Target, the galactitol-specific phosphotransferase enzyme IIB component from Hyphomicrobiales (possibly a single domain of it): MAKQKTVLFACGTGVATSTAVNAAVTEAMKSRGLTFNAMQCKATEVPSLADNVDLIVSTTPISASVTVPVIKGLAFLTGIGKDKALDDIEAELRK

Starting binder, a nanobody numbered sequentially along its chain: QVQLAESGGGLVQAGGSLRLSCAASGRTPIVVSMGWFRQAPGKERDFVAGIIVENGFTYYADSVKGRFTITRDNYKNTLYLQMDSLKPEDTAVYYCKGLYLYVREKRAEWVWGQGTLVTVSS

The two are predicted to dock like this:
Amino acid sequence: MAKQKTVLFACGTGVATSTAVNAAVTEAMKSRGLTFNAMQCKATEVPSLADNVDLIVSTTPISASVTVPVIKGLAFLTGIGKDKALDDIEAELRK
Amino acid sequence: QVQLAESGGGLVQAGGSLRLSCAASGRTPIVVSMGWFRQAPGKERDFVAGIIVENGFTYYADSVKGRFTITRDNYKNTLYLQMDSLKPEDTAVYYCKGLYLYVREKRAEWVWGQGTLVTVSS
Repeated sequence: MAKQKTVLFACGTGVATSTAVNAAVTEAMKSRGLTFNAMQCKATEVPSLADNVDLIVSTTPISASVTVPVIKGLAFLTGIGKDKALDDIEAELRK
Repeated sequence: QVQLAESGGGLVQAGGSLRLSCAASGRTPIVVSMGWFRQAPGKERDFVAGIIVENGFTYYADSVKGRFTITRDNYKNTLYLQMDSLKPEDTAVYYCKGLYLYVREKRAEWVWGQGTLVTVSS
């Protein structure tokens, strides 16, 4: 089995926000038979951490200079478009 | 468990205003986001307005922008929807919804209210 991937959960201000998104994604991926290493940070820290992660899930915009895939995590806070966001995350983790 | 209770619905003439309230009761974990949804007769439940609690960011369906205002009173743990310039197409059951984080269990849970009927007559 390939080495476990790392997902960086980024948000603008609140630890509760990124923790809620992390919890939702972790549970949904577990039900799909996937696990990952989770990291959390503020959006401003993403450029310095991006080279060390496989996927970024962010509730705020991330700099265009970041080349690691970025998936918008706002759906997990609003409940709107959550299924598509989960499908996109699964696709990245299975690569 | 958190329970959400809506109030403030009723009958109003087109062009009028109503203010909906949503009160949280029970043991309340950390609230992450809250919002309002509505379901018109024979239609699916549609998004109306939402708020991200930590930073106060608000967002609205296009059909209500400029007419509806979502606010939250952190002290009272109460969510509000001010509805102005009401139209007959705003007639629906309005539902409150909240996302709650149980830190010790590392679990996030969505909670729905029971709904309050708003009827806008022409």

The site spans two segments of the target. In one, a loop bearing Thr13 and Gly14 leads into a helix with small side chains such as Ala16, Thr17 and Ala20. In the other, helical Phe76, Leu77 and Thr78 lead into a loop with Gly79 and Ile80. The starting binder meets them, mostly through nonpolar contacts, with its three variable loops (CDR1, CDR2 and CDR3) and framework residue Phe47.

Every structure and outcome here is computed, and none rests on a binding measurement. Each variant carries substitutions in the binder and is compared with the reference, the best design up to that point.

## Variant 1: positions 55 and 108

Here N55A and A108V together raise predicted binding. In CDR2, Asn55 has no stable contact, whereas alanine rests against the target's Thr13. In CDR3, Ala108 touches the target's Ala20, and valine extends the contact to Ala24. Both changes plausibly add buried nonpolar surface, though their contributions cannot be separated. Both are carried forward in the new reference.

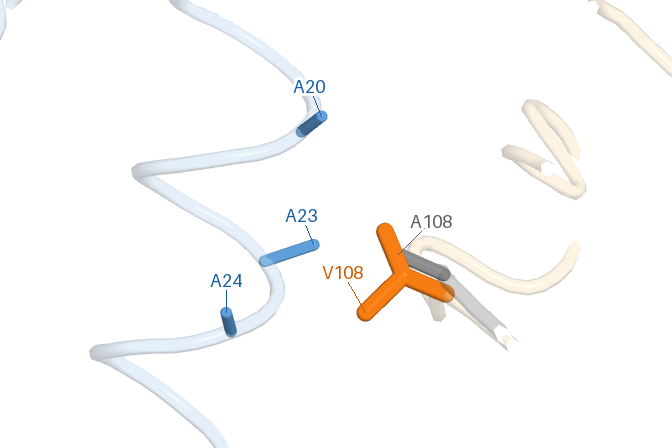
Close-up of A108V, with the old side chain in gray, the new one in orange and the target's Ala20, Ala23 and Ala24 in blue. In every panel, a dashed line is a polar contact in that particular model; the text goes by what most predictions agree on, which may be fewer bonds.

## Variant 2: positions 97 and 99

According to the prediction, K97Y with L99M makes the binder worse at holding the target. In CDR3, Lys97 grazes the target's Gly79, while tyrosine grazes Leu77 and Thr78 instead. Methionine at binder position 99 keeps leucine's contact with the target's Leu77 and also reaches Ala20. The contacts do not explain the decline, and either substitution could be responsible. Neither is kept.

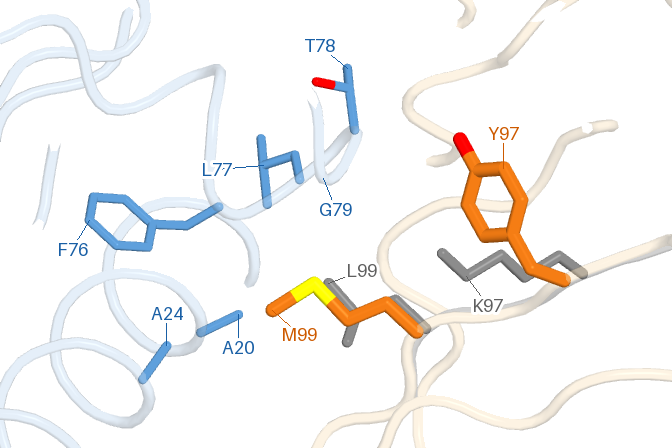
L99M and K97Y, shown with target residues Ala20, Ala24 and Phe76 through Gly79.

## Variant 3: position 101

The binder bearing L101R is predicted to engage the target far less tightly than the reference does. Leu101 in CDR3 lies against Ala16 and Thr19 of the target helix; with arginine, its placement on the target cannot be modelled reliably. A likely reason is that this small, uncharged patch suits a hydrophobic side chain and offers nothing to offset a buried charge. Leucine stays.

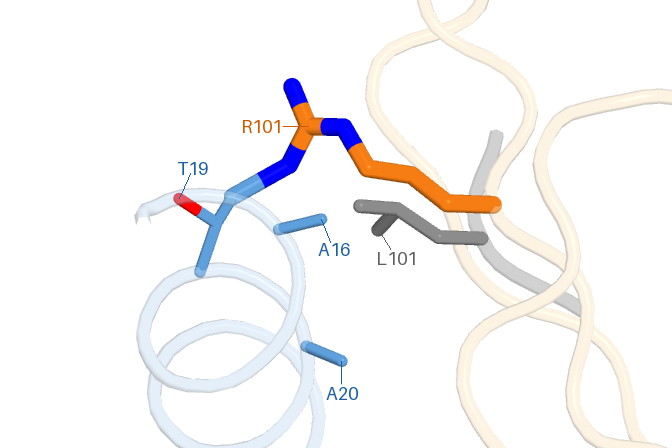
L101R beside the target's Ala16, Thr19 and Ala20.

## Variant 4: position 108

The V108I variant and the reference are expected to bind about equally well. Isoleucine covers the same target residues as valine, Ala20 and Ala24. This shallow surface appears to accept either branched hydrophobic side chain, with the extra carbon finding no new partner. The reference keeps valine.

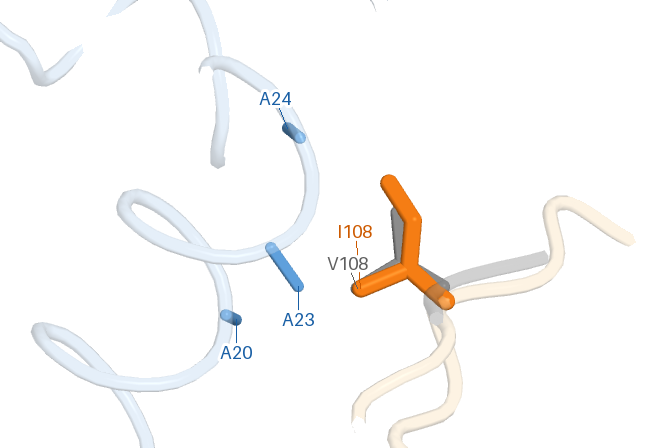
V108I with the target's Ala20, Ala23 and Ala24.

## Variant 5: position 99

With L99I, the binder falls far short of the reference in predicted binding. Both isomers contact the target's Leu77, but the surroundings change. The binder's Trp110 loses its contact with that leucine, while its Ile52 reaches the target's Leu74 and its Glu54 gains a hydrogen bond to the backbone of the target's Val15. Isoleucine branches closer to the main chain, which may disturb the fit around the target's Leu77 more than the new contacts can repay. The substitution is dropped.

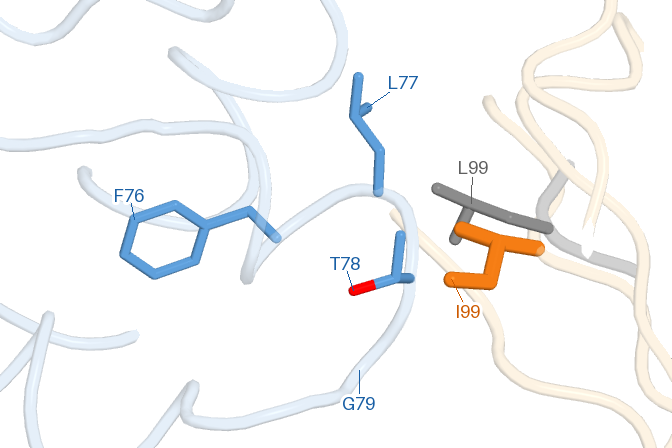
L99I next to target residues Phe76 through Gly79.

## Variant 6: positions 99 and 107

Here L99R and R107Q sharply lower predicted binding. Arginine at position 99 still lies against the target's Leu77, while glutamine gives up the faint contact that the binder's Arg107 makes with the target's Ala23. Losses spread across the interface: the binder's Ser33 no longer hydrogen-bonds to the backbone of the target's Leu77, and its Phe47 and Val108 part from the target's Ile80 and Ala24, respectively. A charge in a hydrophobic cluster is a plausible cause, but neither substitution is tested alone. Both are discarded.

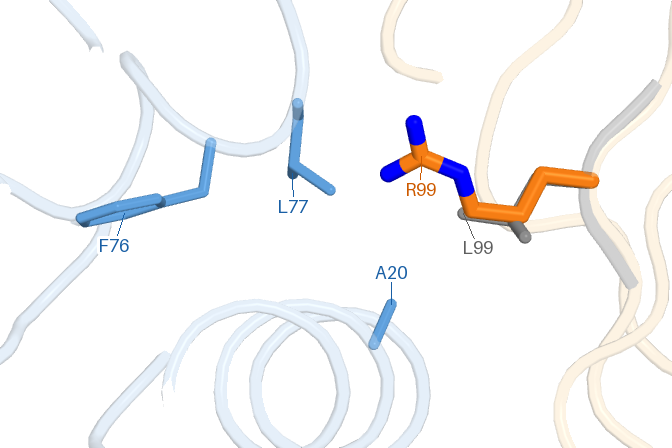
L99R, with the earlier binder superimposed on the new pose, near the target's Ala20, Phe76 and Leu77.

## Variant 7: position 33

According to the prediction, S33V makes the binder much worse at holding the target. Ser33 in CDR1 forms a hydrogen bond with the backbone of the target's Leu77. Valine touches the same residue but has no hydroxyl to make that bond, and the binder's Trp110 also loses the target's Thr78 and Gly79. The serine probably satisfies a backbone polar group and helps align this target segment, a role that nonpolar contact cannot fill. Serine is retained.

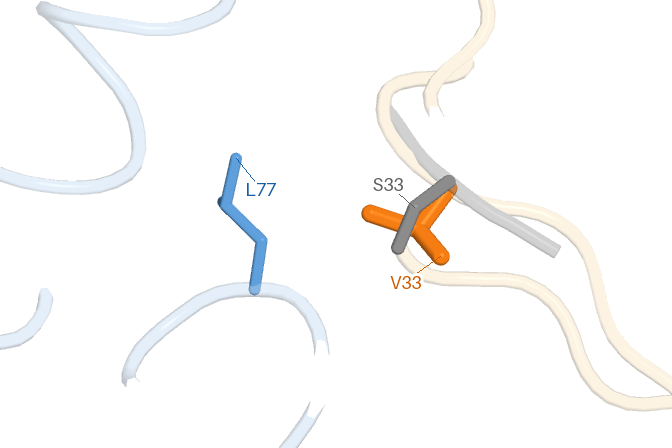
S33V and the target's Leu77.

## Variant 8: positions 55 and 110

The binder bearing A55T and W110Y is modelled as engaging the target less tightly than the reference does. Threonine only brushes the target's Thr13, where Ala55 sits snugly. In CDR3, Trp110 spreads over the target's Leu77, Thr78 and Gly79, and tyrosine exchanges that coverage for a hydrogen bond to the backbone of the target's Phe76. The bond may be poor compensation for the broad indole ring, although A55T could also contribute. Neither substitution is adopted.

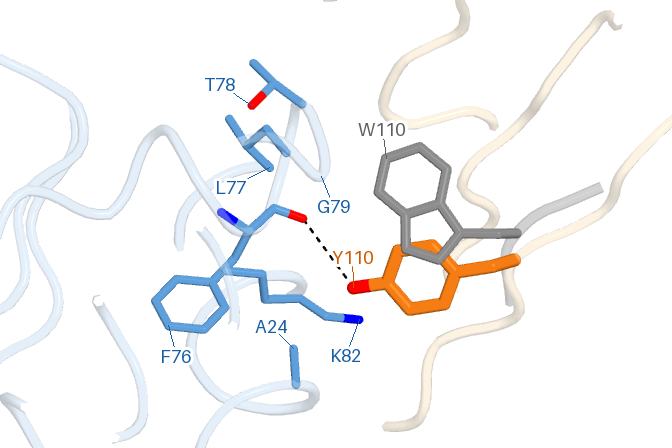
W110Y among the target's Ala24, Phe76 through Gly79, and Lys82.

## Variant 9: positions 52 and 107

The variant with I52M and R107K is predicted to bind more weakly than the reference. Ile52 in CDR2 contacts the target's Leu77, and methionine adds Leu74 and Thr78. Lysine at position 107, like arginine, only skims the target's Ala23. The wider contact does not account for a loss; methionine's flexibility may carry a cost, but the pair leaves the cause open. The reference is unchanged.

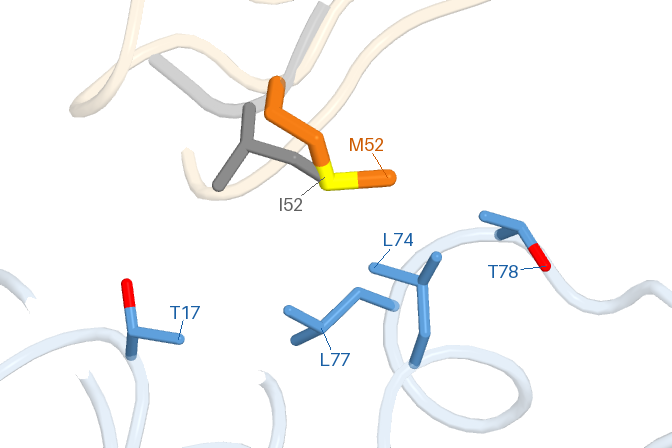
I52M with the target's Thr17, Leu74, Leu77 and Thr78.

## Variant 10: position 59

With Y59I, the binder performs much like the reference in predicted binding. Tyr59 in CDR2 leans on the target's Thr78. Isoleucine instead meets the target's Leu74, which the binder's Ile52 now also touches. One contact seems to substitute for another, suggesting that an aromatic ring is not essential here. Tyrosine remains in the reference.

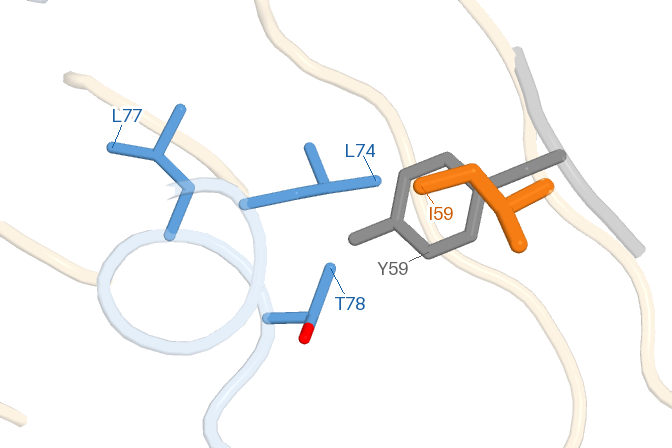
Y59I near the target's Leu74, Leu77 and Thr78.

## Variant 11: position 32

Here V32A lowers predicted binding. Val32 in CDR1 sits against the target's Ala20, whereas alanine makes only marginal contact with Ala20 and Leu77. The binder's Ser33, Ile52 and Leu101 gain contacts with the target's Leu77, Leu74 and Ala20, respectively. These adjustments apparently fail to make up for the space that valine's methyl groups fill, and valine is kept.

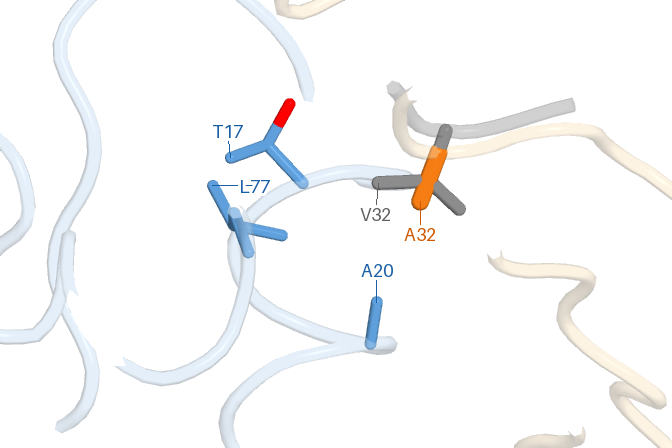
V32A with the target's Thr17, Ala20 and Leu77.

## Variant 12: position 106

According to the prediction, K106F makes the binder better at holding the target. Lys106 in CDR3 scarcely reaches the target's Ala23, while phenylalanine lies along the helix over Thr19, Asn22, Ala23 and Thr26. A flat, rigid ring probably suits this uncharged face because it can cover methyl and methylene groups on successive turns, which the flexible, charged lysine leaves largely unused. K106F joins N55A and A108V in the new reference.

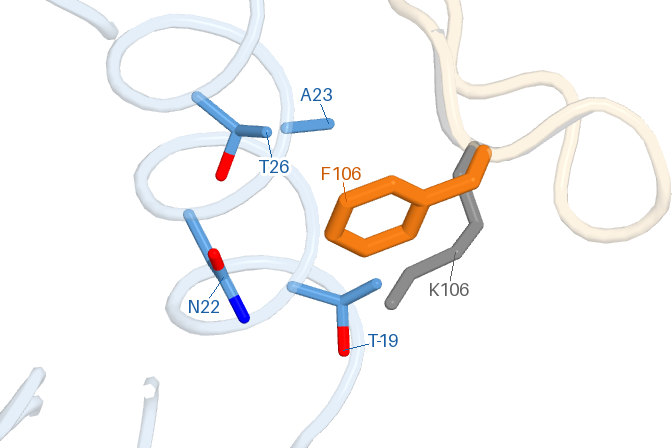
K106F alongside the target's Thr19, Asn22, Ala23 and Thr26.

## Variant 13: position 56

The binder bearing G56R is expected to engage the target about as tightly as the reference does. Neither glycine nor arginine at this CDR2 position makes a lasting contact with the target. The large, charged side chain is presumably tolerated because it stays outside the interface. It is not carried forward.

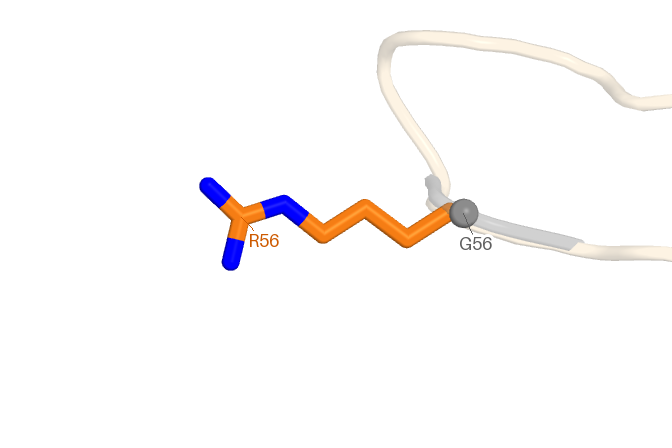
G56R, with no target residue near enough to be drawn.

## Variant 14: position 103

The V103I variant and the reference are predicted to bind about the same. This CDR3 position stays clear of the target with either residue, so the added hydrophobic bulk appears to have no target surface to cover. Valine stays.

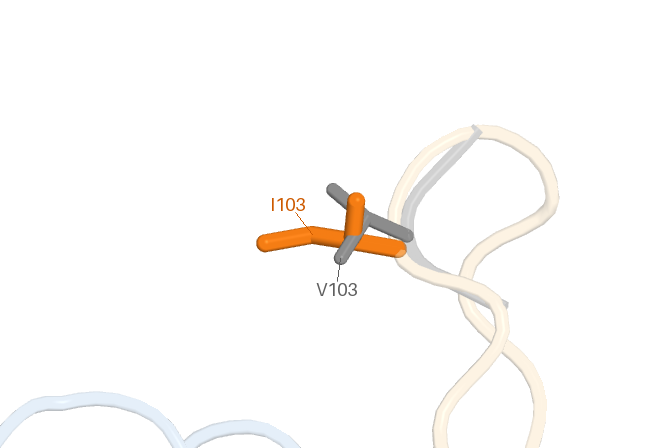
V103I, with no target residue in drawing range.

## Variant 15: position 31

With V31P, the binder roughly matches the reference in computed binding. Unlike its CDR1 neighbours Val32 and Ser33, position 31 has no persistent target contact before or after the change. Proline restricts the backbone, but the loop seems to accept this without benefit or penalty. The substitution is not adopted.

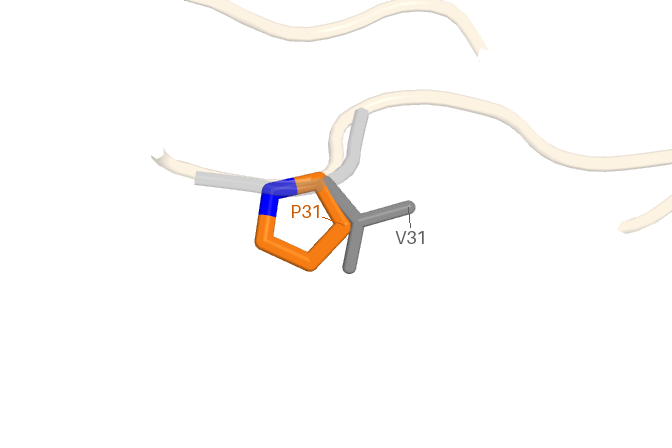
V31P, with no target residue close enough to show.

## Variant 16: positions 31 and 100

Here V31P and Y100W together keep predicted binding steady. Neither position engages the target in the reference or the variant. Since V31P is also neutral alone, the larger ring at CDR3 position 100 appears to matter little, despite lying between the binder's contact residues Leu99 and Leu101. Neither substitution is retained.

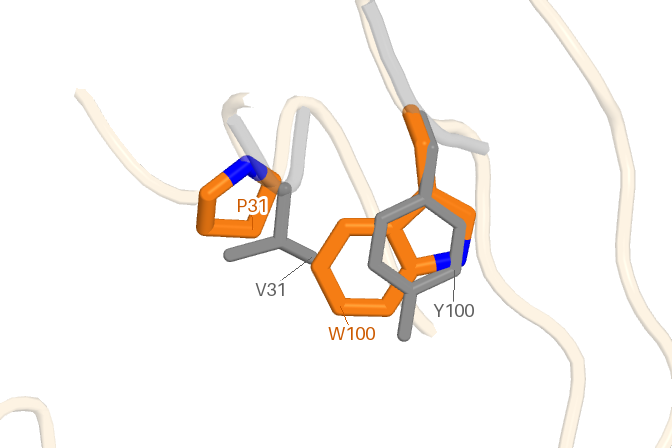
V31P and Y100W, with no target residue close enough to appear.

## Variant 17: positions 59 and 99

According to the prediction, Y59R with L99I makes the binder far worse at holding the target. Arginine at position 59 contacts the target's Leu74 in place of Thr78, and the binder's Lys97 gains a hydrogen bond to the backbone of that threonine. Isoleucine at position 99 still touches the target's Leu77, but the binder's Trp110 again loses it. L99I alone gives that same loss and a large predicted decline in variant 5, so it may be sufficient here, leaving the effect of Y59R uncertain. Both are set aside.

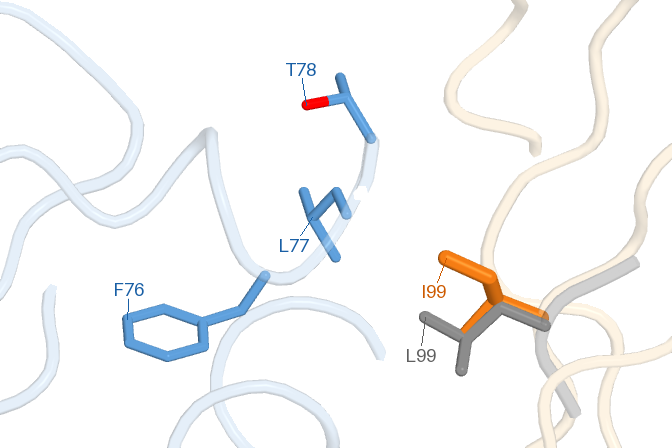
L99I with the target's Phe76, Leu77 and Thr78.

## Variant 18: positions 52 and 106

The binder bearing I52L and F106W is predicted to engage the target less tightly than the reference does. Leucine at position 52 preserves isoleucine's contact with the target's Leu77. Tryptophan at position 106 keeps the target's Thr19, Asn22 and Ala23 but misses Thr26. The larger ring may fit the helix less well, or the altered branching at position 52 may be at fault. The reference keeps both of its residues.

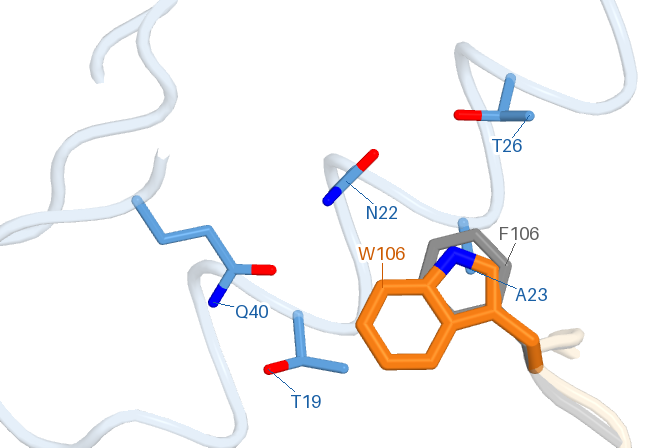
F106W with the target's Thr19, Asn22, Ala23, Thr26 and Gln40.

## Variant 19: positions 59 and 106

The variant with Y59S and F106I is expected to bind far more weakly than the reference. Serine loses tyrosine's contact with the target's Thr78 and forms no replacement. Isoleucine at position 106 only grazes the target's Thr19 and Ala23, leaving Asn22 and Thr26 uncovered. The binder's Ile52 gains the target's Leu74, but removing both rings probably sacrifices too much contact area, in shares that cannot be separated. Neither substitution is kept.

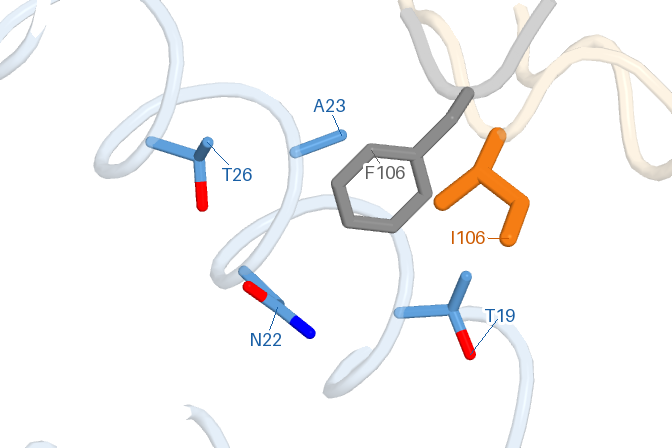
F106I beside the target's Thr19, Asn22, Ala23 and Thr26.

## The resulting design

The best design overall is variant 12, which carries N55A, K106F and A108V: QVQLAESGGGLVQAGGSLRLSCAASGRTPIVVSMGWFRQAPGKERDFVAGIIVEAGFTYYADSVKGRFTITRDNYKNTLYLQMDSLKPEDTAVYYCKGLYLYVREFRVEWVWGQGTLVTVSS

Its predicted binding is far better than that of the starting binder, and its interface is modelled with confidence. It preserves the original contacts and extends them to the target's Thr13 and further along the helix, as far as Thr26.

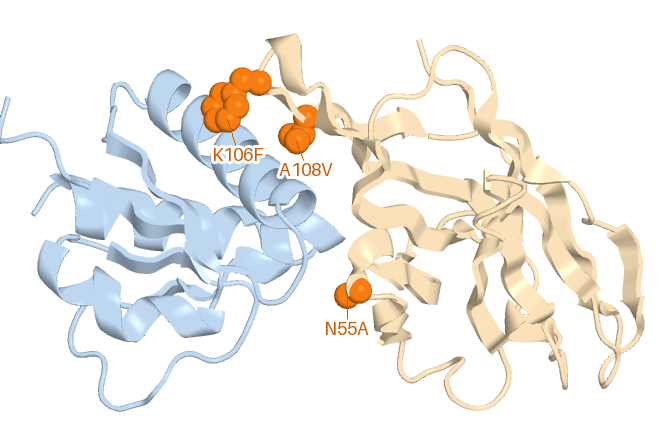
The whole final complex, with the target in pale blue, the binder in pale orange and the side chains that differ from the start as orange spheres.

## What the predictions favor for this target

Around the target's Leu77, the predictions favor a closely fitted hydrophobic cluster of binder residues Ile52, Leu99 and Trp110, with Ser33 supplying a hydrogen bond to the target backbone. Shape matters, since even isoleucine at position 99 is strongly disfavored. The evidence for positions 52 and 110 comes only from paired substitutions. Nearby, binder position 59 accepts tyrosine or isoleucine, and the binder's Phe47 contacts the target's Ile80.

Along the target's Ala16 to Thr26 helix, the predictions favor nonpolar coverage by the binder: valine at position 32, leucine at 101, valine or isoleucine at 108, and phenylalanine at 106, the only substitution shown to improve predicted binding on its own. At the start of that helix, the binder's Glu54 hydrogen-bonds to the side chain and backbone of the target's Thr17, and its Ala55 meets the target's Thr13. Neither Glu54 nor Phe47 is varied, so their importance is inferred from contacts alone.

The changes to avoid in the binder are placing a charge at position 101, removing the hydroxyl at 33, shrinking Val32, replacing Leu99 and giving up the rings at 59 and 106 together. The substitutions tried outside the interface, at positions 31, 56, 100 and 103, leave predicted binding about the same. Added contacts accompany the predicted gains when the existing interface stays intact, but they do not guarantee an improvement.